# Binder edits at a mixed greasy and charged site on a DUF4440 protein

This site asks a small protein to do two jobs at once. Part of it is a greasy strand surface, which rewards close-fitting nonpolar side chains. Around that lie arginines and acids, which lose water when covered and need partners in return. The target is a DUF4440 domain-containing protein from Pseudohongiella, and the binder is a 66-residue minibinder. All structures and binding effects described here are computed; none has been measured.

Target sequence: MFESVVMLEIELHDPSVRRNIARLEELLHDDFIEIGRSGAIYDKQQVMSLLMSAAPVDVVSQDYVEHLAGDDLMLITYRSAHVDSEGVLTNFARRSSLWQQSGSGWRLRFHQGTPTDAFDKNKT

Starting binder sequence: MKTIKERIEEKFEKHLQFIREVLEIAVKNGNPELVELLKEIIKQTRQHFEKFLKDDPDSFFPDDRF

Here is the predicted structure of the unmutated complex.
């Protein structure tokens, strides 16, 4: 049960999932809010629209920590970056995601990214 | 009809209320690491939102998605 939210977070990083409206509707809570590294706030429909119009990105994510807040709430934190075509990491961020479980599964309720110093990709 | 700013403020307040409810659960369950993490998230979220409302100075620090 609990390990699946990290897998779901990683699923959201997959470019094919980011273009899949039906899957995004399943994985994002209707009240989903994202706070970007700039401090700007985005709702579900804005995020889905931005994902549909954006060029694909290759996301690496690592250093996940899980915090069970209750039977139906899981907060995860991790670090992420984008990988360009030459393998160079950019867009370094610390990320917090709050997943809420409903009758049909876990849905992402909140995500926040903040800028962080560059880091090396883990081997594993 | 609400302005764009008023809609953003309403979403922000609804979100903060939800995070405070999660914080209350963490307190009730005796989870001090999560309590401190949620307090930091609330603090950072409020600071970022207040900056966003006052100014648009971070236009060259592009946002990305989860």
């Amino acid at each position: 049960m609990f390990e699946s939210v990290v897998m779901l977070e990683i699923e959201l990083h997959d470019p094919s999932v980011r273009r899949n409206i039906a899957r995004l509707e399943e994985l994002l809570h209707d009240d989903f809010i994202e706070i970007g590294r700039s401090g700007a706030i985005y709702d579900k429909q804005q995020v889905m629209s931005l994902l549909m119009s954006a060029a694909p990105v290759d996301v690496v994510s690592q250093d996940y920590v899980e915090h069970l807040a209750g039977d139906d709430l899981m907060l995860i934190t991790y670090r992420s970056a984008h990988v360009d075509s030459e393998g160079v990491l950019t867009n370094f961020a610390r990320r917090s995601s709050l997943w809420q479980q409903s009758g049909s599964g876990w849905r992402l309720r909140f995500h926040q990214g903040t800028p962080t110093d560059a880091f090396d990709k883990n081997k594993t | 009809m609400k302005t764009i700013k008023e809609r953003i403020e309403e979403k922000f307040e609804k979100h903060l209320q939800f995070i405070r409810e999660v914080l209350e659960i963490a307190v009730k369950n005796g989870n001090p690491e999560l309590v401190e993490l949620l307090k930091e998230i609330i603090k950072q979220t409020r600071q970022h939102f207040e900056k966003f409302l006052k100014d648009d100075p971070d236009s060259f620090f592009p946002d990305d998605r989860f």

The starting binder has two helices and a C-terminal tail. Its helices cover target strand residues such as Ile33, Leu75, Leu98 and Phe110. In the tail, binder Asp63, Asp64 and Arg65 face target Arg37, Arg95 and Glu34, while binder Phe66 enters a pocket lined by target Leu12, Phe32, Leu51 and Leu108. Each variant below is compared with the parent, the best design so far.

1. The first variant carries K11R, in helix 1, and is predicted to be harmless, with no real change in binding. Lys11 packs against target Ile33 and forms a salt bridge with target Asp43, and Arg11 does both as well. The likely reason is that the positive charge is preserved. The parent stays as it was.

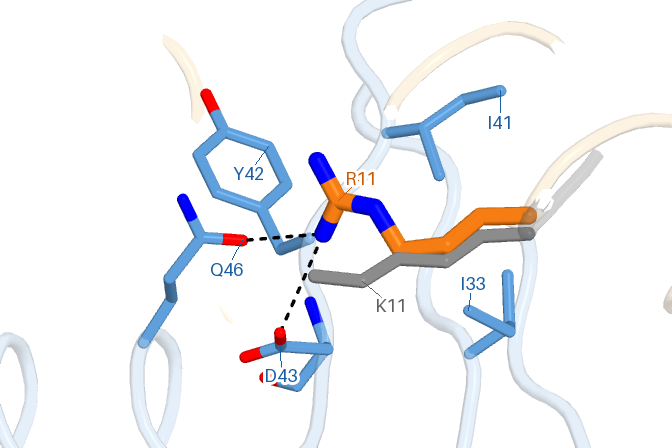
Close-up of K11R, with the old side chain gray, the new one orange and target residues, including Ile33 and Asp43, blue. Dashes in these pictures mark polar contacts in a single prediction; some don't hold up in repeat predictions, and the text doesn't count them.

2. The next edit is H48M, in helix 2, and it is predicted to strengthen binding. His48 rests on target Gly39, and so does Met48. The listed contacts are the same, so they don't explain the gain. H48M is carried forward into the new parent.

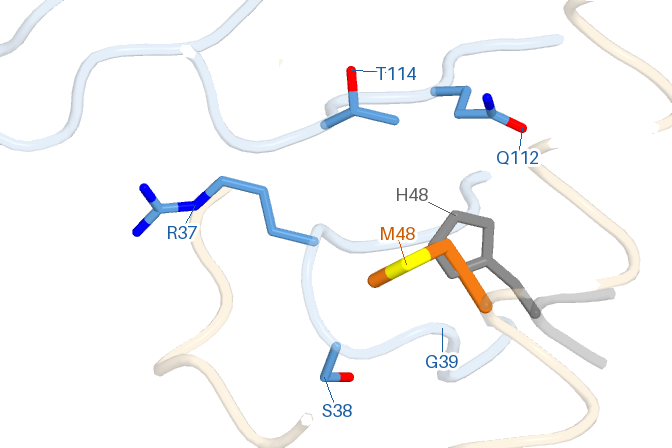
Close-up of H48M near target Ser38, Gly39 and Gln112.

3. L34Y, L37Y and F49L, all in helix 2, are made together, and the variant is predicted to weaken binding severely. In the parent, Leu34 and Leu37 cover target His67 and Leu75, and Phe49 lies against target Ile41. The variant's placement on the target is too uncertain to read new contacts. Two larger, more polar tyrosines may suit this greasy surface poorly, but the three edits can't be separated. The parent is unchanged.

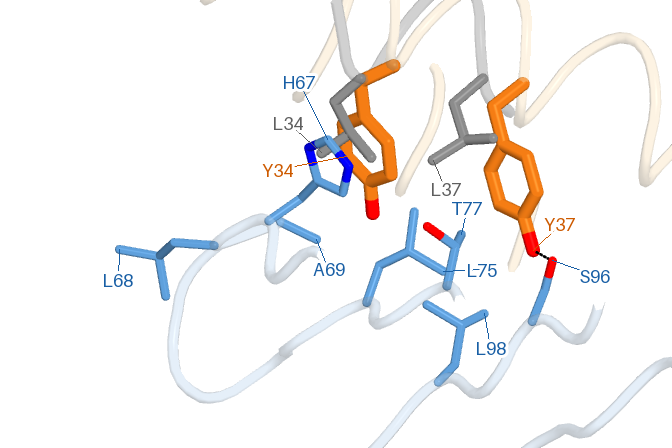
Close-up of L34Y and L37Y near target His67, Ala69, Leu75 and Leu98.

4. I41E and F52I in helix 2 join D63N in the tail, and together they are expected to hurt binding badly. Ile41 sits on target Leu75 and Ser96, Phe52 covers target Gly39 and Ala40, and Asp63 hydrogen-bonds to target Ser38 and Tyr42. Again the model offers no reliable placement, so the new contacts are unknown. A charge placed against Leu75 is a plausible problem, though nothing here isolates it. The parent stands.

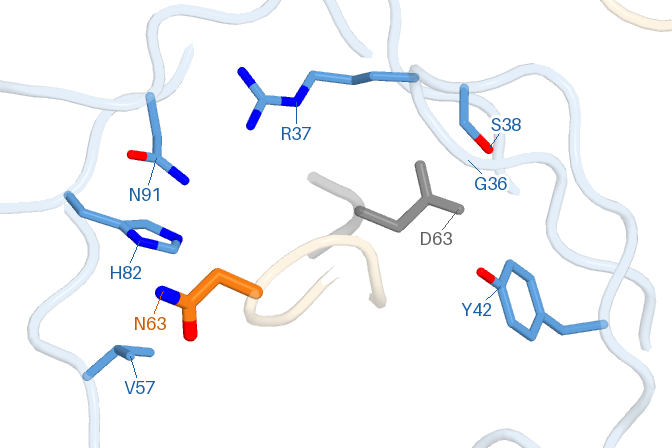
Close-up of D63N, with the variant laid onto the parent's pose, near target Arg37, Ser38 and Tyr42.

5. K11L in helix 1 is combined with F60L and D64H in the tail, and the variant is predicted to weaken binding. Leu11 still packs against target Ile33 and Ile41 but loses the salt bridge with Asp43. Phe60 only grazes target Ser38, and Leu60 makes no lasting contact. Asp64 gives up its salt bridges with target Arg37 and Arg95, and His64 merely brushes Glu34 and Arg95. Lost charge pairing probably contributes, but no single edit can be blamed. The parent is kept.

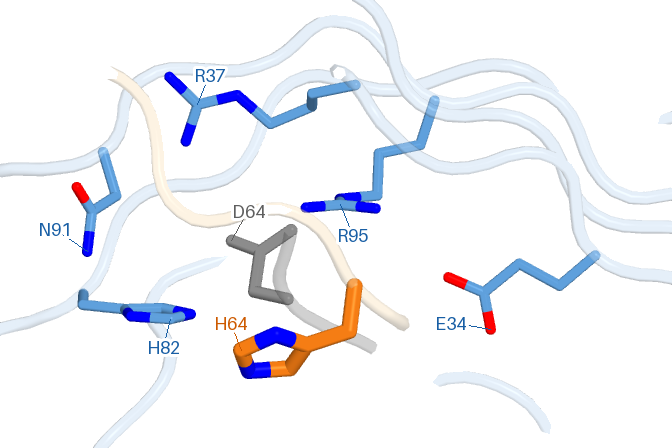
Close-up of D64H near target Arg37, His82, Asn91 and Arg95.

6. F52I, in helix 2, is now tried alone, and it is predicted to be very harmful. Phe52 covers target Gly39 and Ala40, whereas Ile52 keeps only Gly39. The smaller, non-aromatic side chain probably fills this spot less well. The same edit was part of variant 4, so it may account for much of that loss. The parent remains.

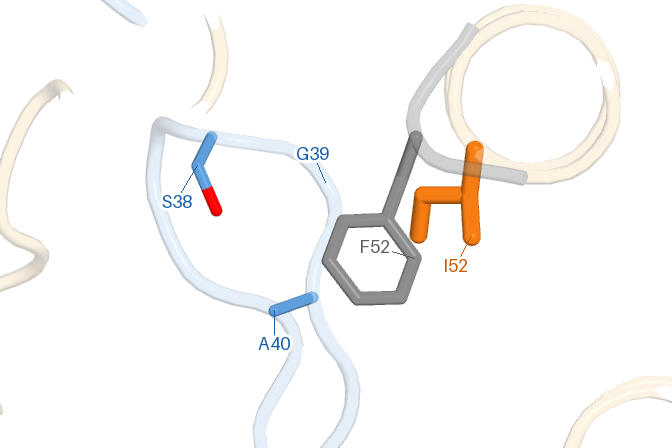
Close-up of F52I near target Ser38, Gly39 and Ala40.

7. H15Q in helix 1, with D63S and R65Y in the tail, is predicted to leave binding about where it was. Gln15 keeps target Ile33 and adds Phe110 and a hydrogen bond to the backbone of Arg109. Ser63 loses the side-chain hydrogen bonds of Asp63, keeping one from its backbone to Arg37. Tyr65 stays on target Leu50 and Leu51 but drops the salt bridge with Glu34. Gains may offset losses, though the edits can't be told apart. The parent does not change.

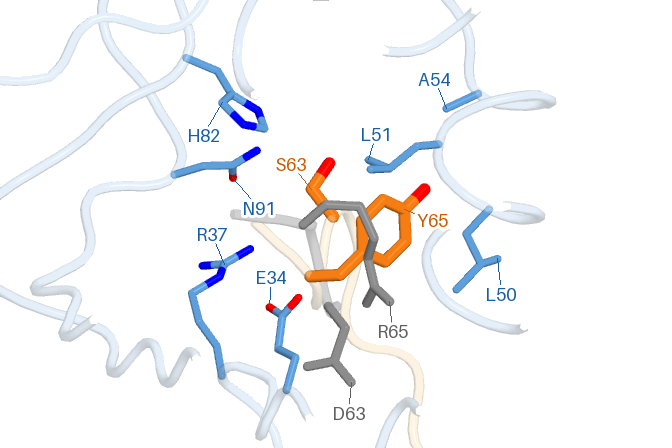
Close-up of R65Y and D63S near target Glu34, Arg37, Leu50 and Leu51.

8. E33K, in helix 2, reverses a charge and is predicted to be harmless. Glu33 packs against target His67, while Lys33 has no lasting contact with the target. That single contact therefore seems to matter little. The parent is retained.

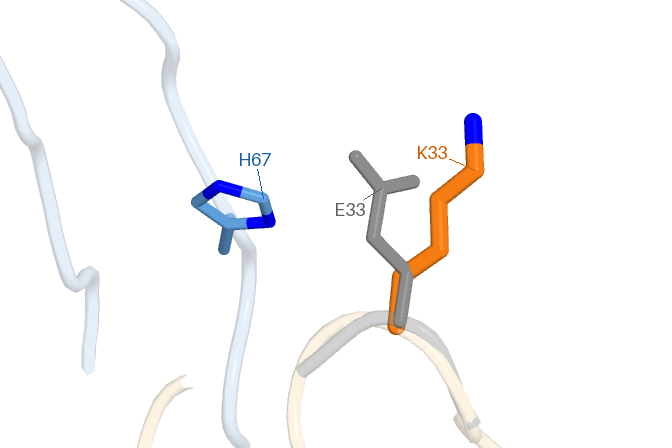
Close-up of E33K near target His67.

9. I25Y, in helix 1, is predicted to weaken binding. Ile25 just grazes target Ala69, Gly70 and Leu73, and Tyr25 packs more firmly on Ala69 and Gly70. Meanwhile, binder Ile19 loses its contact with target Phe110. The bulkier ring may cost more than it earns. The parent is not replaced.

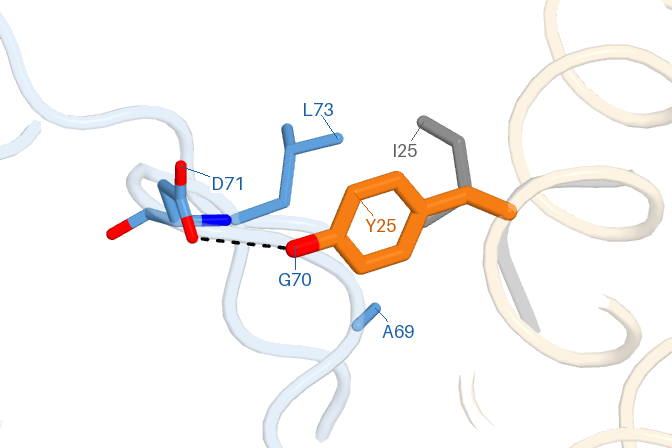
Close-up of I25Y near target Ala69, Gly70 and Leu73.

10. F52D, another single edit at this helix 2 position, is predicted to hurt binding greatly. Phe52 covers target Gly39 and Ala40, but Asp52 makes no lasting contact, and binder Ile41 loses target Ser96. A small charged side chain can't replace the greasy surface of a phenylalanine, which likely explains the drop. The parent holds.

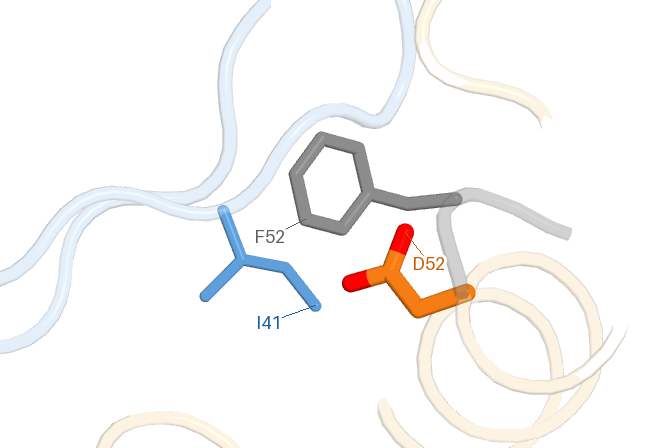
Close-up of F52D near target Ile41, with the old binder laid onto the new pose.

11. F66H, at the very end of the tail, is predicted to make no clear difference. Phe66 fills a pocket lined by target Leu12, Leu28, Phe32, Val47, Leu51 and Leu108. His66 gives up that packing but hydrogen-bonds to target Glu9, His13 and Tyr78, and its backbone keeps its hydrogen bonds to Arg18 and Glu34. The new polar contacts may repay the lost greasy ones. The parent stays in place.

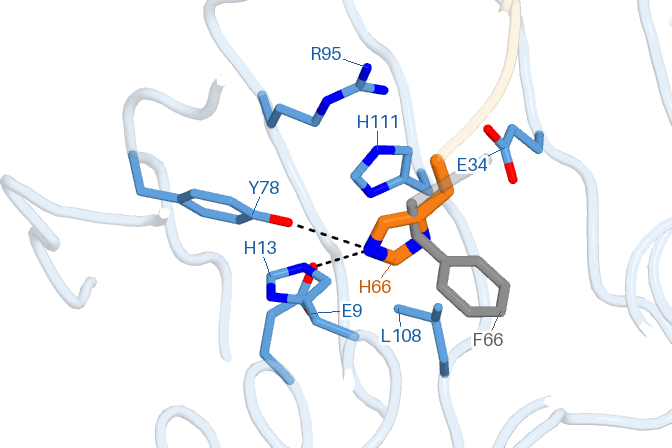
Close-up of F66H near target Glu9, His13, Tyr78 and His111.

12. L37I in helix 2 comes with R65I and F66L in the tail, and the set is predicted to be neutral. Ile37 keeps target His67 and Leu75 but loses Thr77. Ile65 swaps the salt bridge with Glu34 for packing that now includes Val47 as well as Leu50 and Leu51. Leu66 holds fewer pocket residues than Phe66: Leu12, Val47 and His111. Added nonpolar contact at position 65 may balance the losses, but this is uncertain. The parent carries on.

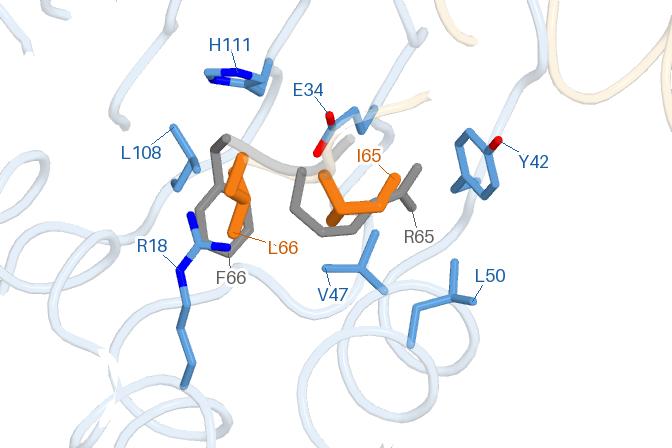
Close-up of F66L and R65I near target Glu34, Val47, Leu50 and His111.

13. F66L by itself is predicted to weaken binding. Leu66 keeps target Leu12 and His111, along with the backbone hydrogen bonds to Arg18 and Glu34, but loses Leu28, Phe32, Val47, Leu51 and Leu108. The smaller side chain probably leaves the pocket underfilled. Since variant 12 held level with the same edit, its companions may have compensated. The parent is unaltered.

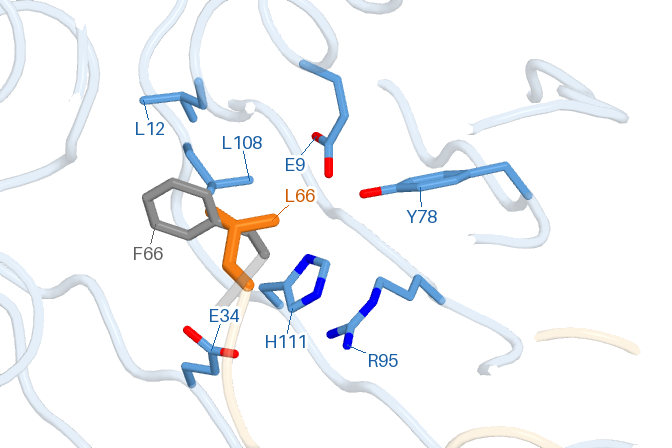
Close-up of F66L near target Leu12, Glu34, Leu108 and His111.

14. L37S in helix 2, with S59D and D63H in the tail, is expected to hurt binding. Ser37 just skims target His67 and Leu75, where Leu37 packs well. Position 59 has no lasting contact before or after. His63 moves to target His82 and Asn91, giving up the hydrogen bonds of Asp63 to Ser38 and Tyr42. Lost greasy surface at position 37 is one likely cost, though it isn't isolated. The parent persists.

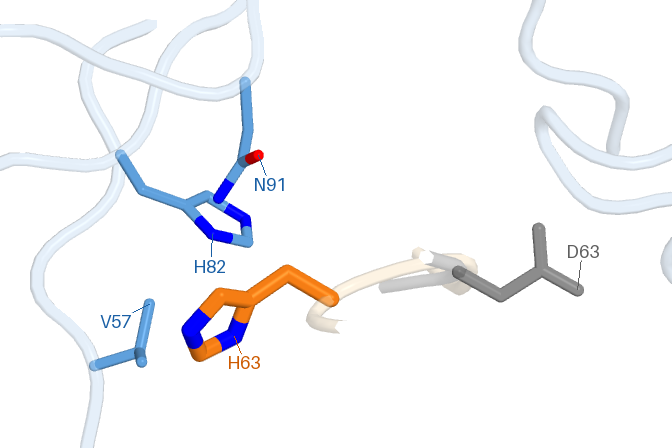
Close-up of D63H near target His82 and Asn91, with the old binder laid onto the new pose.

15. H15A and V22L in helix 1, with Q44D in helix 2, are together predicted to strengthen binding. Ala15 still touches target Ile33, and position 22 shifts from Leu73 to Leu98. Gln44 only grazes target Gln112 and Thr114, while Asp44 forms a salt bridge with Arg94, as binder Glu40 now does too. The new charge pairing may help, but the credit can't be divided. All three edits join H48M in the new parent.

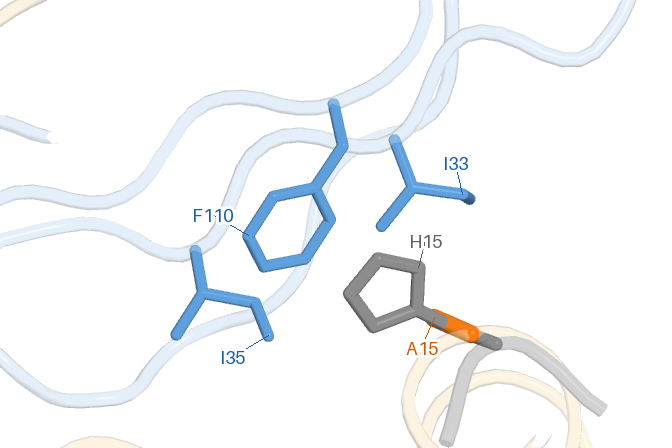
Close-up of H15A near target Ile33, Ile35 and Phe110.

16. I25M in helix 1, L34F in helix 2 and D64P in the tail are together predicted to be severely harmful. Met25 has no lasting contact. Phe34 gains target Leu73, Leu75 and Leu98 but loses His67. Pro64 packs on target Leu50 and loses both salt bridges, with Arg37 and Arg95. Proline carries no charge to pair with those arginines, a probable part of the cost. The parent is untouched.

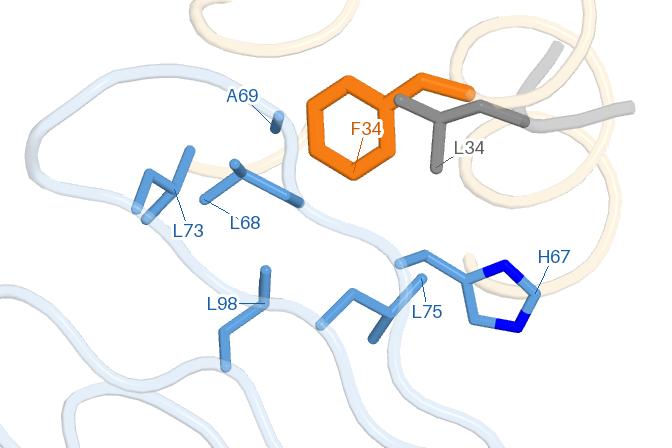
Close-up of L34F near target His67, Leu73, Leu75 and Leu98.

17. K11Y and L22M in helix 1, with D64E in the tail, are predicted to weaken binding by a large margin. Tyr11 replaces the salt bridge to target Asp43 with a hydrogen bond, and Met22 packs on Leu73 and Leu98. Glu64 keeps the salt bridge with Arg37 but not the one with Arg95. Fewer charge pairs may contribute, yet most contacts survive and don't fully explain so large a drop. The parent is still the one to beat.

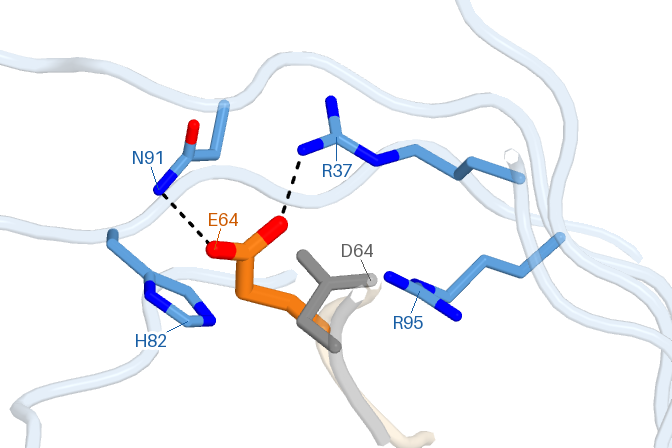
Close-up of D64E near target Arg37, His82, Asn91 and Arg95.

18. L38F, in helix 2, is predicted to be neither helpful nor harmful. Leu38 skims target Leu75, and Phe38 packs on Leu75 and Leu98. Binder Leu37, however, loses target Thr77, which may cancel part of the gain. The edit is not carried forward.

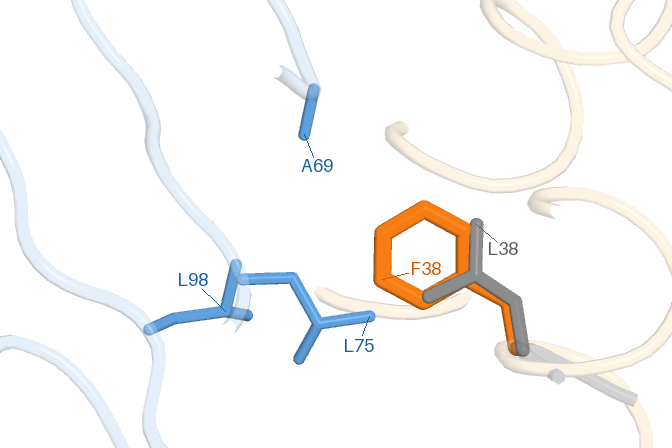
Close-up of L38F near target Ala69, Leu75 and Leu98.

The best design is therefore the parent from variant 15, with H15A, V22L, Q44D and H48M. It is predicted to bind far better than the starting binder.

Final binder sequence: MKTIKERIEEKFEKALQFIRELLEIAVKNGNPELVELLKEIIKDTRQMFEKFLKDDPDSFFPDDRF

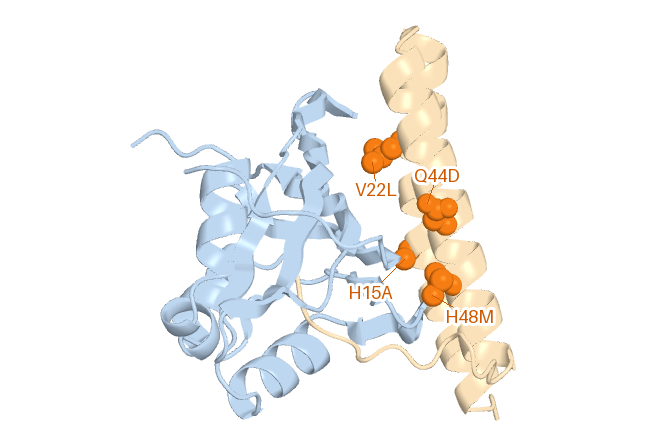
The whole final complex, with the target pale blue, the binder pale orange and the side chains that differ from the start shown as orange spheres.

What this target wants, as far as the predictions go, is clearest at binder position 52. They favor phenylalanine there, over target Gly39 and Ala40; isoleucine and aspartate each fail badly alone. At position 66 they favor an aromatic side chain, either phenylalanine filling the pocket or histidine bonding to its polar rim, while leucine alone falls short. Methionine is favored at position 48, for reasons the contacts don't show.

Elsewhere the advice is softer. Position 11 seems to want a positive charge near target Asp43: arginine matches lysine, while leucine and tyrosine appear only in weaker combinations. Positions 34 and 37 probably want modest nonpolar side chains, and position 25 does poorly with tyrosine. Asp64 looks worth keeping beside target Arg37 and Arg95, since every set that changes it is predicted to do worse. An acid at position 44 may help by reaching Arg94. Positions 63 and 65 tolerate change in some combinations, and 33 and 38 accept the single swaps tried. Above all, the predictions favor avoiding polar or undersized replacements at position 52, and treating any edit tested only in company as unproven.